# A nanobody against an archaeal GST N-terminal domain protein

Our starting design was a nanobody that sat with all three of its CDR loops against the target, a GST N-terminal domain-containing protein from Archaea.

Here is the target, which may be one domain of that protein: MIILYRFLHCSYCDYVQEFMDEHAIIYEVVLVLKDKKPQEVLSTGGTVPVIKDNGKLISDSSKIIAYLRSNHLAKPA

And here is the starting nanobody: QVQLQESGGGLVQPGGSLRLSCAASGSIFSRYFVGWYRQVPGKERELVATIFSTVSRVFADSARGRFTISRGNAKNTVYLQMNNLKPEDTAVYYCWSYGTRRGSPDTWGQGTQVTVSS

A model of the two together, with the target as the first chain:
Amino acid sequence: MIILYRFLHCSYCDYVQEFMDEHAIIYEVVLVLKDKKPQEVLSTGGTVPVIKDNGKLISDSSKIIAYLRSNHLAKPA
Amino acid sequence: QVQLQESGGGLVQPGGSLRLSCAASGSIFSRYFVGWYRQVPGKERELVATIFSTVSRVFADSARGRFTISRGNAKNTVYLQMNNLKPEDTAVYYCWSYGTRRGSPDTWGQGTQVTVSS
């Protein structure tokens, strides 16, 4: 289960979310307030979007997209 | 276009309960945040709670443990159950939704007054 941490109005967050929707990736969303950032956001540098995938945290929208292409669109061996 | 209509506000004594309802005039969008803000006169709107898909979250610290947000599948409705109400909960409550597509605007209801007073 992928969890997306995002701000409400956030173009980079929308981009990641649209990508997941387009590729039928299943996820849940945690809405982050700028003055109440959870540890998942703080520990990756304090910005959104951040995804959590089986305990692994990935930040930066471009890195997130690359991660998703490698791990959720590729068939297992 | 989606319009949001709140109902269920009113006057209640401290310790009482109210259930606010938010009905969409069209279909409720999947993959939208839906939730509640509240506003006390002279202050900015405060995010109270949101629901996205099956995940809900209460943001107002004073409401934690007392408020629950839920979604009614059969009625395209979102509810805010408010228990053990306190005078500090007095505000206008707005239903709100946000699409997570770039360029999507926020959608707001007209507001419903909640007053907690003896």

Numbering runs sequentially along each chain, without an antibody scheme. Every structure and every change in binding here was computed, and none was measured at the bench.

In CDR1, R31 formed a salt bridge with target D21, and F33 lay against target R6, L8, V29 and L31. CDR2 ran along the target from Y27 to L33, and framework D61 paired with target K36. In CDR3, W96, Y98 and D106 gathered around target L8 and H9, while T100 and R102 reached the helix bearing target D14, Q17 and E18.

Each trial made replacements in the best design so far, which we'll call the parent.

## 1. V55R

We begin in CDR2 with V55R, which was predicted to be neutral. Valine rested against target E28, and arginine did the same, forming no salt bridge despite its opposite charge. Nearby, the binder's hydrogen bond to the target backbone moved from R57 to S56, and its V58 gained packing as F59 lost it. The parent stayed.

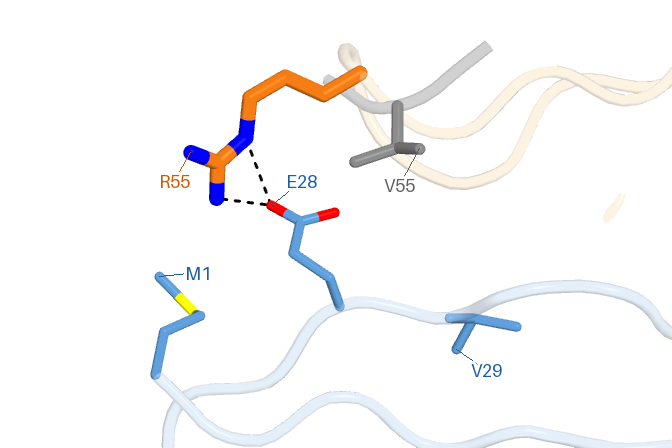
V55R near target M1, E28 and V29, with the old side chain gray, the new one orange and target residues blue. Here and below, any dashes link polar atoms that lie close in one sampled model; only those that persist from model to model count as bonds in the text.

## 2. F52L+V58Y

The CDR2 pair F52L+V58Y was predicted to boost binding. Phenylalanine had touched target Y27 and V29, whereas leucine touched V29 and L31. Binder position 58, previously without a lasting contact, now laid a tyrosine against target L31 and L33. Framework L47 also met target L8, although binder F33, R57 and F59 let go of target L31.

The pair may have covered this hydrophobic stretch better, but we can't divide the credit. Both were carried forward.

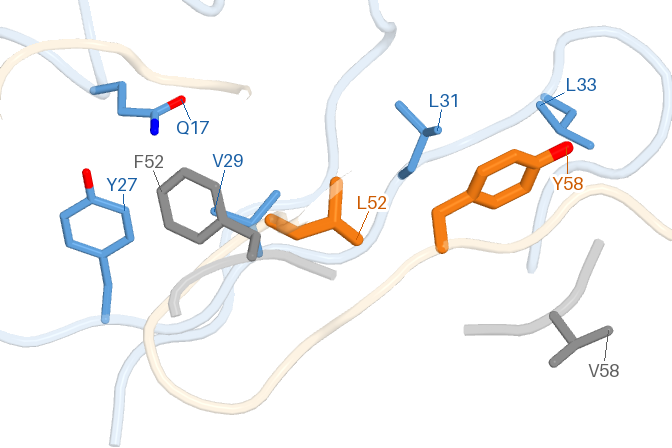
F52L+V58Y beside target Y27, V29, L31 and L33.

## 3. T100Y

Moving to CDR3, T100Y was predicted to be beneficial. In this parent the threonine no longer held the target steadily. Tyrosine lay along the target helix at D14, Q17 and D21, and hydrogen-bonded to D21. Binder R31 gained a salt bridge to target E18, and target Q17 picked up packing from binder F33 and a hydrogen bond from the L52 backbone.

A long ring tipped with a hydrogen-bond donor plausibly suited this acidic helix. This design became the parent.

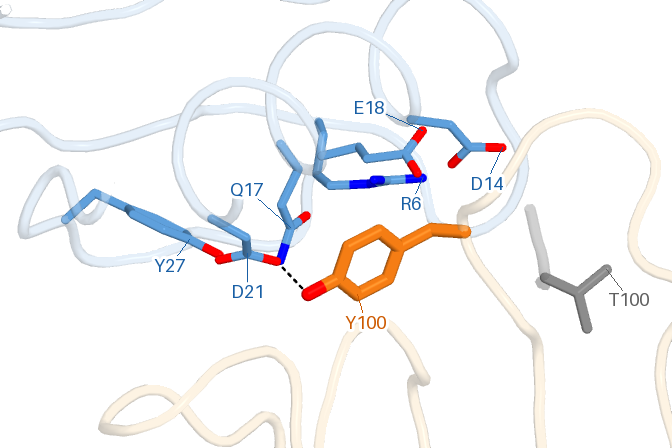
T100Y near target D14, Q17 and D21, with the old binder laid onto the new pose.

## 4. S56R+W96F

S56R+W96F was predicted to be strongly deleterious. In the parent, S56 sat against target V29 and hydrogen-bonded to its backbone, while W96 covered target L8. The variant could not be placed reliably, so we have no new contacts to read. Arginine may have crowded the strand, or the smaller ring may have covered the leucine poorly. Neither was kept.

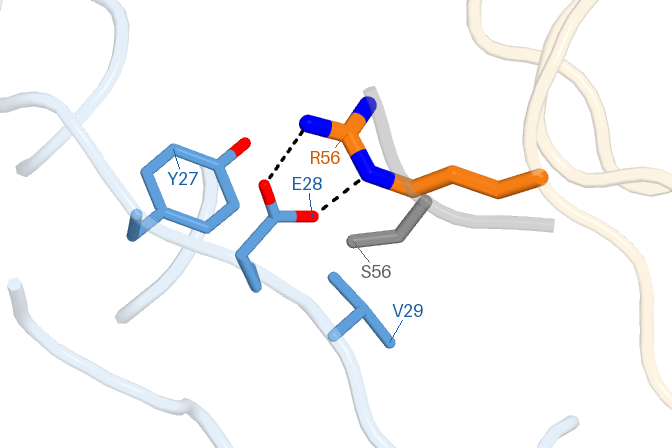
S56R with target Y27, E28 and V29.

## 5. V55N+Y98A

Next came V55N+Y98A, predicted to diminish binding sharply. Binder V55 had leaned on target E28, and Y98 had touched target H9 and D14, hydrogen-bonding to the latter. No dependable arrangement emerged for the variant, and it was dropped. Losing both ring and hydroxyl at 98 was a plausible cause, though this pair alone couldn't establish it.

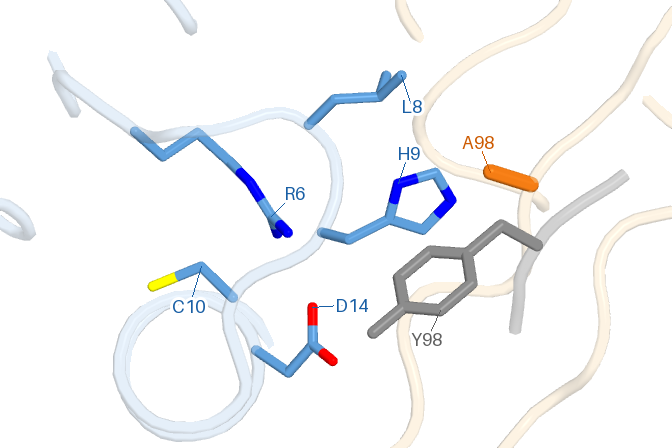
Y98A with target L8, H9, C10 and D14.

## 6. F33L+Y98L

Exchanging two aromatics for leucine, F33L+Y98L, was predicted to be highly deleterious. The parent's F33 had rested on target R6, L8 and Q17, next to the patch held by binder Y98. Again the binding mode became uncertain. Leucine is hydrophobic but offers neither a flat face nor a hydroxyl, which may have mattered at one or both sites. The parent stood.

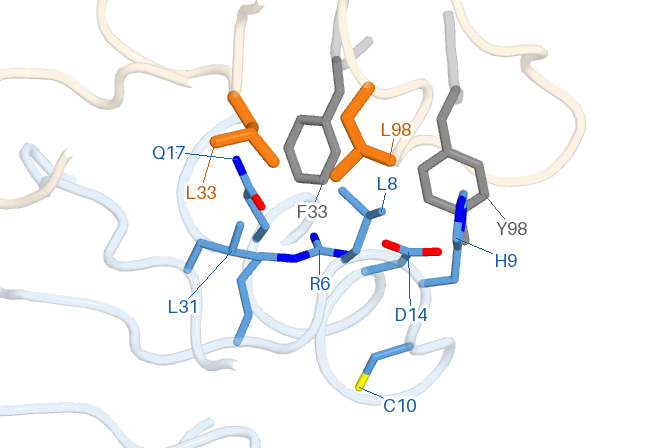
F33L+Y98L among target R6, L8, H9, D14 and Q17.

## 7. Y98T

Y98T on its own was predicted to diminish binding greatly, and it left no trustworthy placement. Here we can isolate position 98. Threonine has a hydroxyl, but was probably too short to span target H9 and D14 as tyrosine had. Loss of this tyrosine could therefore explain the previous two results as well, and Y98 was retained.

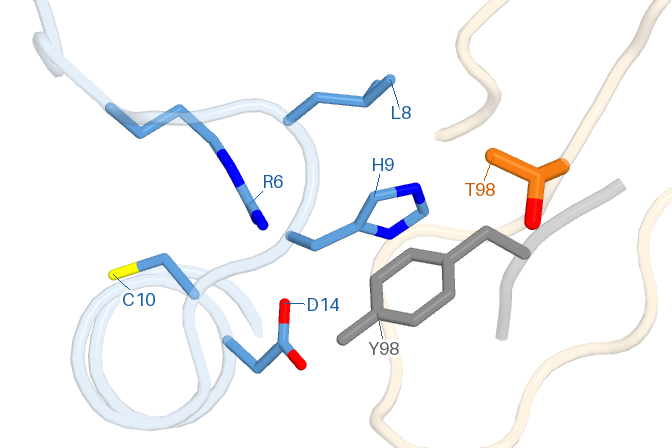
Y98T near target L8, H9 and D14.

## 8. Y100N

Y100N was predicted to be deleterious. Asparagine kept none of the tyrosine's contacts with target D14, Q17 and D21, and the three supporting interactions gained in trial 3 disappeared too. Binder Y32 moved onto target D14 and Q17, apparently without making up the loss. A short polar side chain seemed to lack the reach, and it wasn't kept.

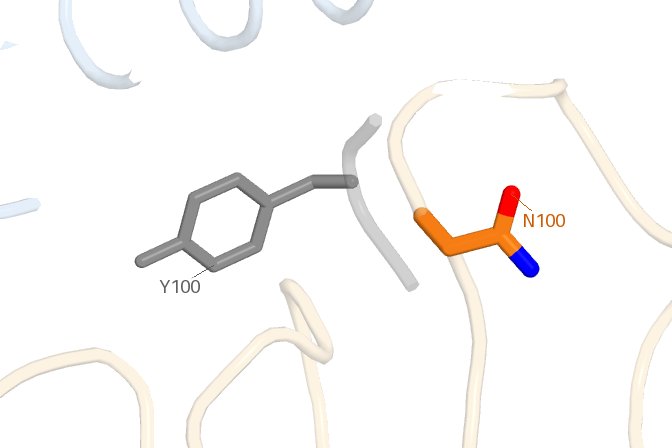
Y100N with the old binder laid onto the new pose and no target residue close enough to draw.

## 9. Y100H

What about a different ring? Y100H was predicted to be strongly deleterious. Histidine touched target Q17 and hydrogen-bonded to it, but missed D14 and D21, and the salt bridge from binder R31 to target E18 was lost. The contacts don't explain why it fared worse than asparagine. Tyrosine stayed.

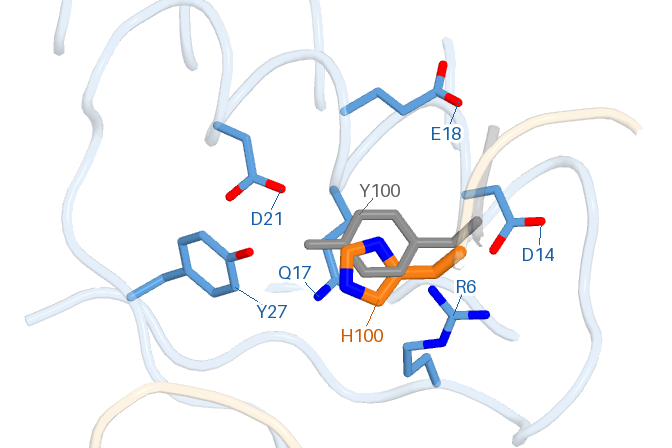
Y100H facing target D14, Q17, E18 and D21.

## 10. S53F+R102P

For S53F+R102P, the prediction was greatly diminished binding. Phenylalanine met target Y27 just as serine had, and binder position 102 went from grazing target Y15 to grazing E18. The losses lay elsewhere: the binder's R31 salt bridge, its L52 backbone hydrogen bond, and L47's contact with target L8. Added bulk or proline's constrained backbone may have disturbed the loops. The pair was discarded.

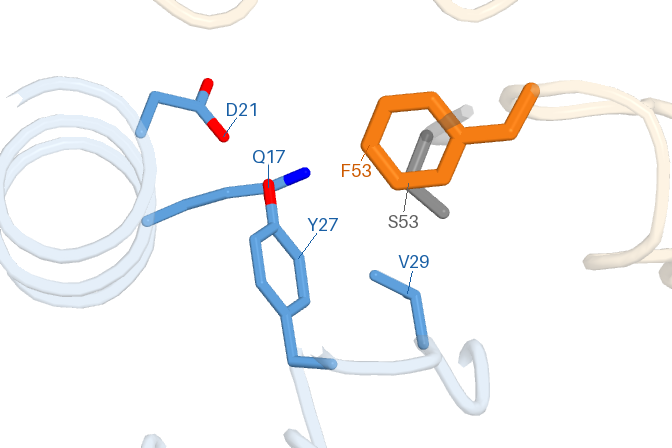
S53F beside target Q17, D21, Y27 and V29.

## 11. V55R+Y100T

V55R+Y100T was predicted to be very deleterious. This time the arginine lost hold of target E28, while threonine only brushed target R6 and D14. The supporting contacts from binder R31, F33 and L52 went as well. This looked much like undoing trial 3, though the arginine may have contributed, and the parent was unchanged.

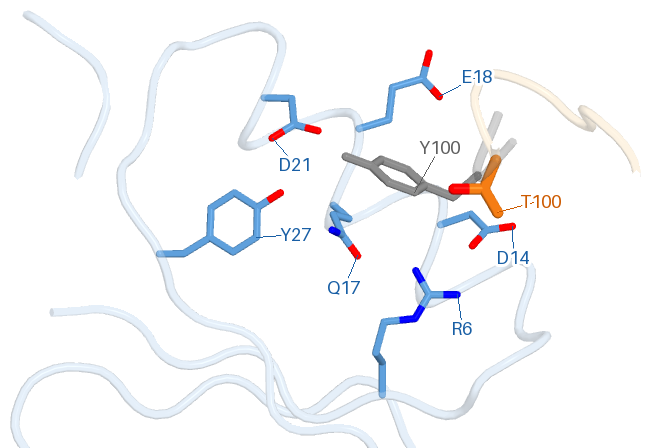
Y100T near target R6, D14, Q17 and D21.

## 12. S53Y+Y100N

S53Y+Y100N was predicted to diminish binding severely. The new tyrosine at 53 kept the contact with target Y27 and hydrogen-bonded to target D21, but asparagine at 100 found no stable partner, and the same supporting contacts vanished. Reaching that aspartate from CDR2 apparently could not substitute for Y100. Neither replacement was adopted.

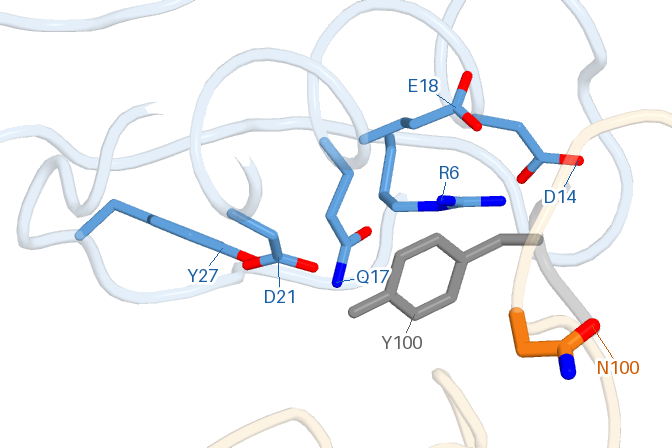
Y100N with target D14, Q17, D21 and Y27.

## 13. Y100D+R101K

The CDR3 pair Y100D+R101K was predicted to be deleterious. Aspartate lost the tyrosine's hold on the helix, and lysine lost the arginine's faint touch on target E18. Binder Y32 engaged target D14 and Q17, while R31, F33 and L47 gave up contacts. A short acid seems ill suited to an acidic helix, though uncharged asparagine fared similarly, so repulsion need not be the reason. The parent remained.

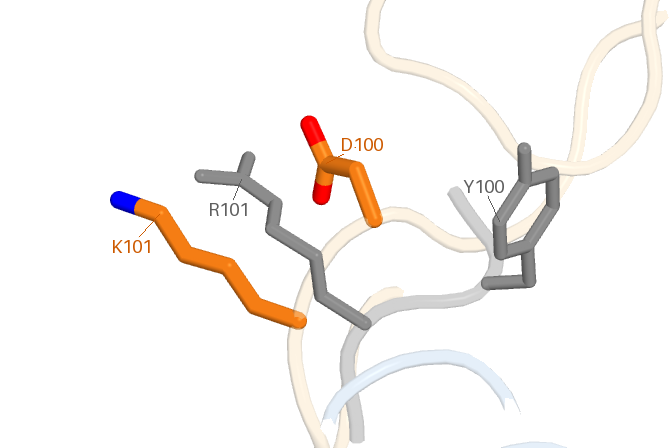
Y100D+R101K with the old binder laid onto the new pose and no target residue near enough to show.

## 14. S53T+D106L

S53T+D106L was predicted to be strongly deleterious. Binder position 53 slid from target Y27 to V29. Leucine at 106 still touched target H9 but could not make the aspartate's hydrogen bond. CDR2 gained packing on target L31 and L33, yet the binder's R31 salt bridge and L52 backbone bond were lost. The polar contacts may have been worth more than that packing, and the pair was set aside.

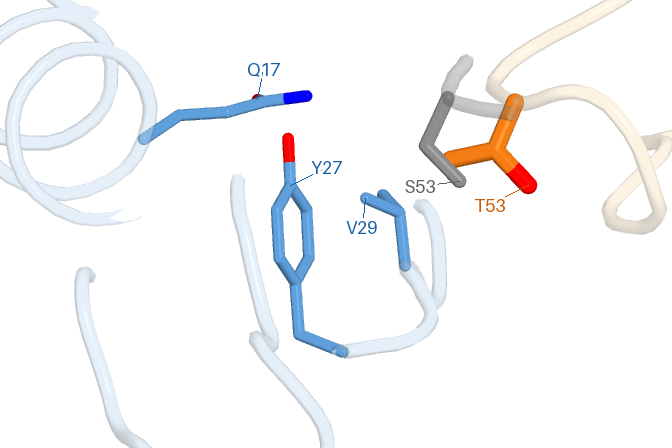
S53T beside target Q17, Y27 and V29.

## 15. S53N+V55R

Back within CDR2, S53N+V55R was predicted to boost binding. Serine had simply rested on target Y27; asparagine also hydrogen-bonded to its backbone and touched target V29. Arginine kept valine's contact with target E28 and extended to I26.

An amide is a natural partner for exposed backbone, and V55R alone had been neutral, which hints at N53. But that was in another parent, so the credit stays with the pair. Both were carried forward.

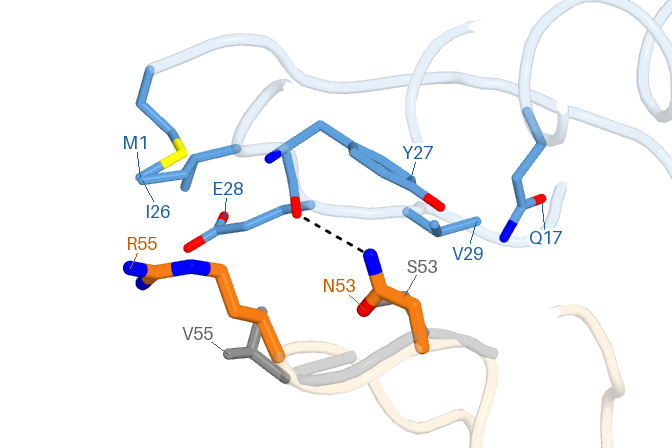
S53N+V55R along target I26, Y27, E28 and V29.

## 16. L52Y+R102V

Against this new parent, L52Y+R102V was predicted to diminish binding sharply. Leucine had touched target V29 and made a backbone hydrogen bond to Q17. Tyrosine instead spread over target V29, V30 and L31, while position 102 went from skimming target E18 to resting on D14 and Y15. The binder shifted, and its N53 lost target Y27. The larger ring may have pushed CDR2 out of register, though the valine can't be excluded. Neither was kept.

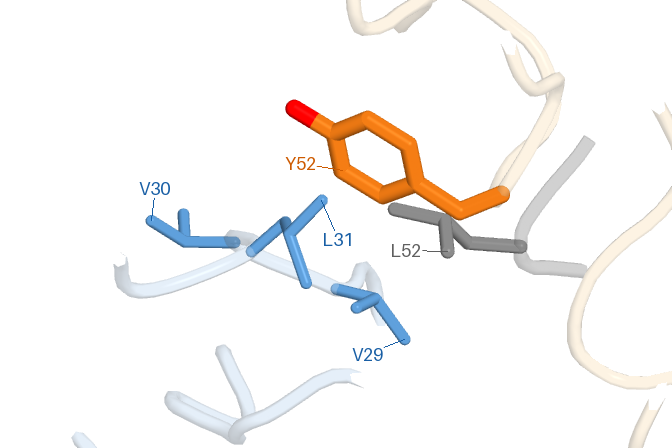
L52Y against target V29, V30 and L31.

## 17. N53D+Y100F

Two small chemical changes, N53D+Y100F, were predicted to be highly deleterious. Both side chains kept their packing partners, but aspartate lost the hydrogen bond to the target Y27 backbone, and phenylalanine lost those to target Q17 and D21. Binder R31 and R55 also shed contacts. Each replacement removed a hydrogen-bond donor, suggesting that shape alone was insufficient at one or both sites. The parent held.

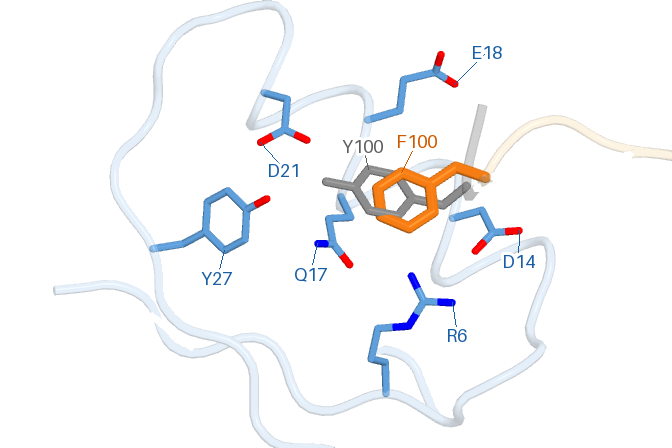
Y100F facing target D14, Q17 and D21.

## 18. Y100R+R102A

Y100R+R102A was predicted to be neutral. Arginine at 100 gave up target D14, kept packing on Q17, and replaced the hydrogen bond to D21 with a salt bridge. Position 102 remained peripheral, with alanine just brushing target S11 and D14. A long, positive donor could apparently stand in for tyrosine, at least alongside R102A. The parent was retained.

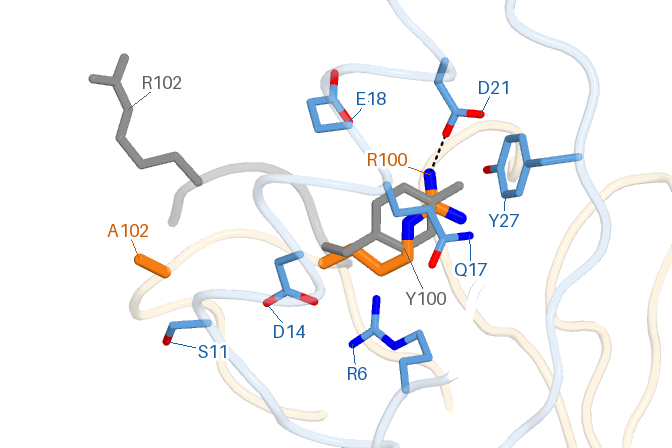
Y100R+R102A near target S11, D14, Q17, E18 and D21.

## What this target wants from a binder

The best design came from trial 15 and carried F52L+S53N+V55R+V58Y+Y100 in place of the original residues, the last through T100Y. It was predicted to bind far better than the start, with a confidently modelled interface.

Here is its sequence: QVQLQESGGGLVQPGGSLRLSCAASGSIFSRYFVGWYRQVPGKERELVATILNTRSRYFADSARGRFTISRGNAKNTVYLQMNNLKPEDTAVYYCWSYGYRRGSPDTWGQGTQVTVSS

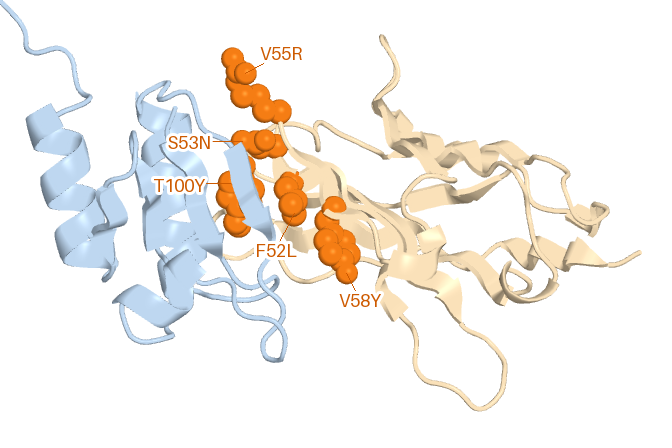
The whole final complex, with the target pale blue, the binder pale orange and side chains that differ from the start as orange spheres.

So what do the predictions favor? On the target's acidic helix, they favor a long donor at binder position 100 that reaches both Q17 and D21 of the target: tyrosine, or possibly arginine. Around target L8, H9 and D14, they favor tyrosine at binder 98, flanked by aromatic F33 and W96 and hydrogen-bonding D106, although those three were only changed in pairs.

Along target I26 to L31, they favor a CDR2 that combines packing, from L52, R55 and Y58, with hydrogen bonds to the target backbone, from compact N53 and S56.

They disfavor shorter side chains at 98 or 100, and they went against pairs that removed hydrogen-bonding groups, put an aromatic at 53 or put tyrosine at 52. Above all, they favor holding helix and strand together, since new contacts in one place often came with losses in another.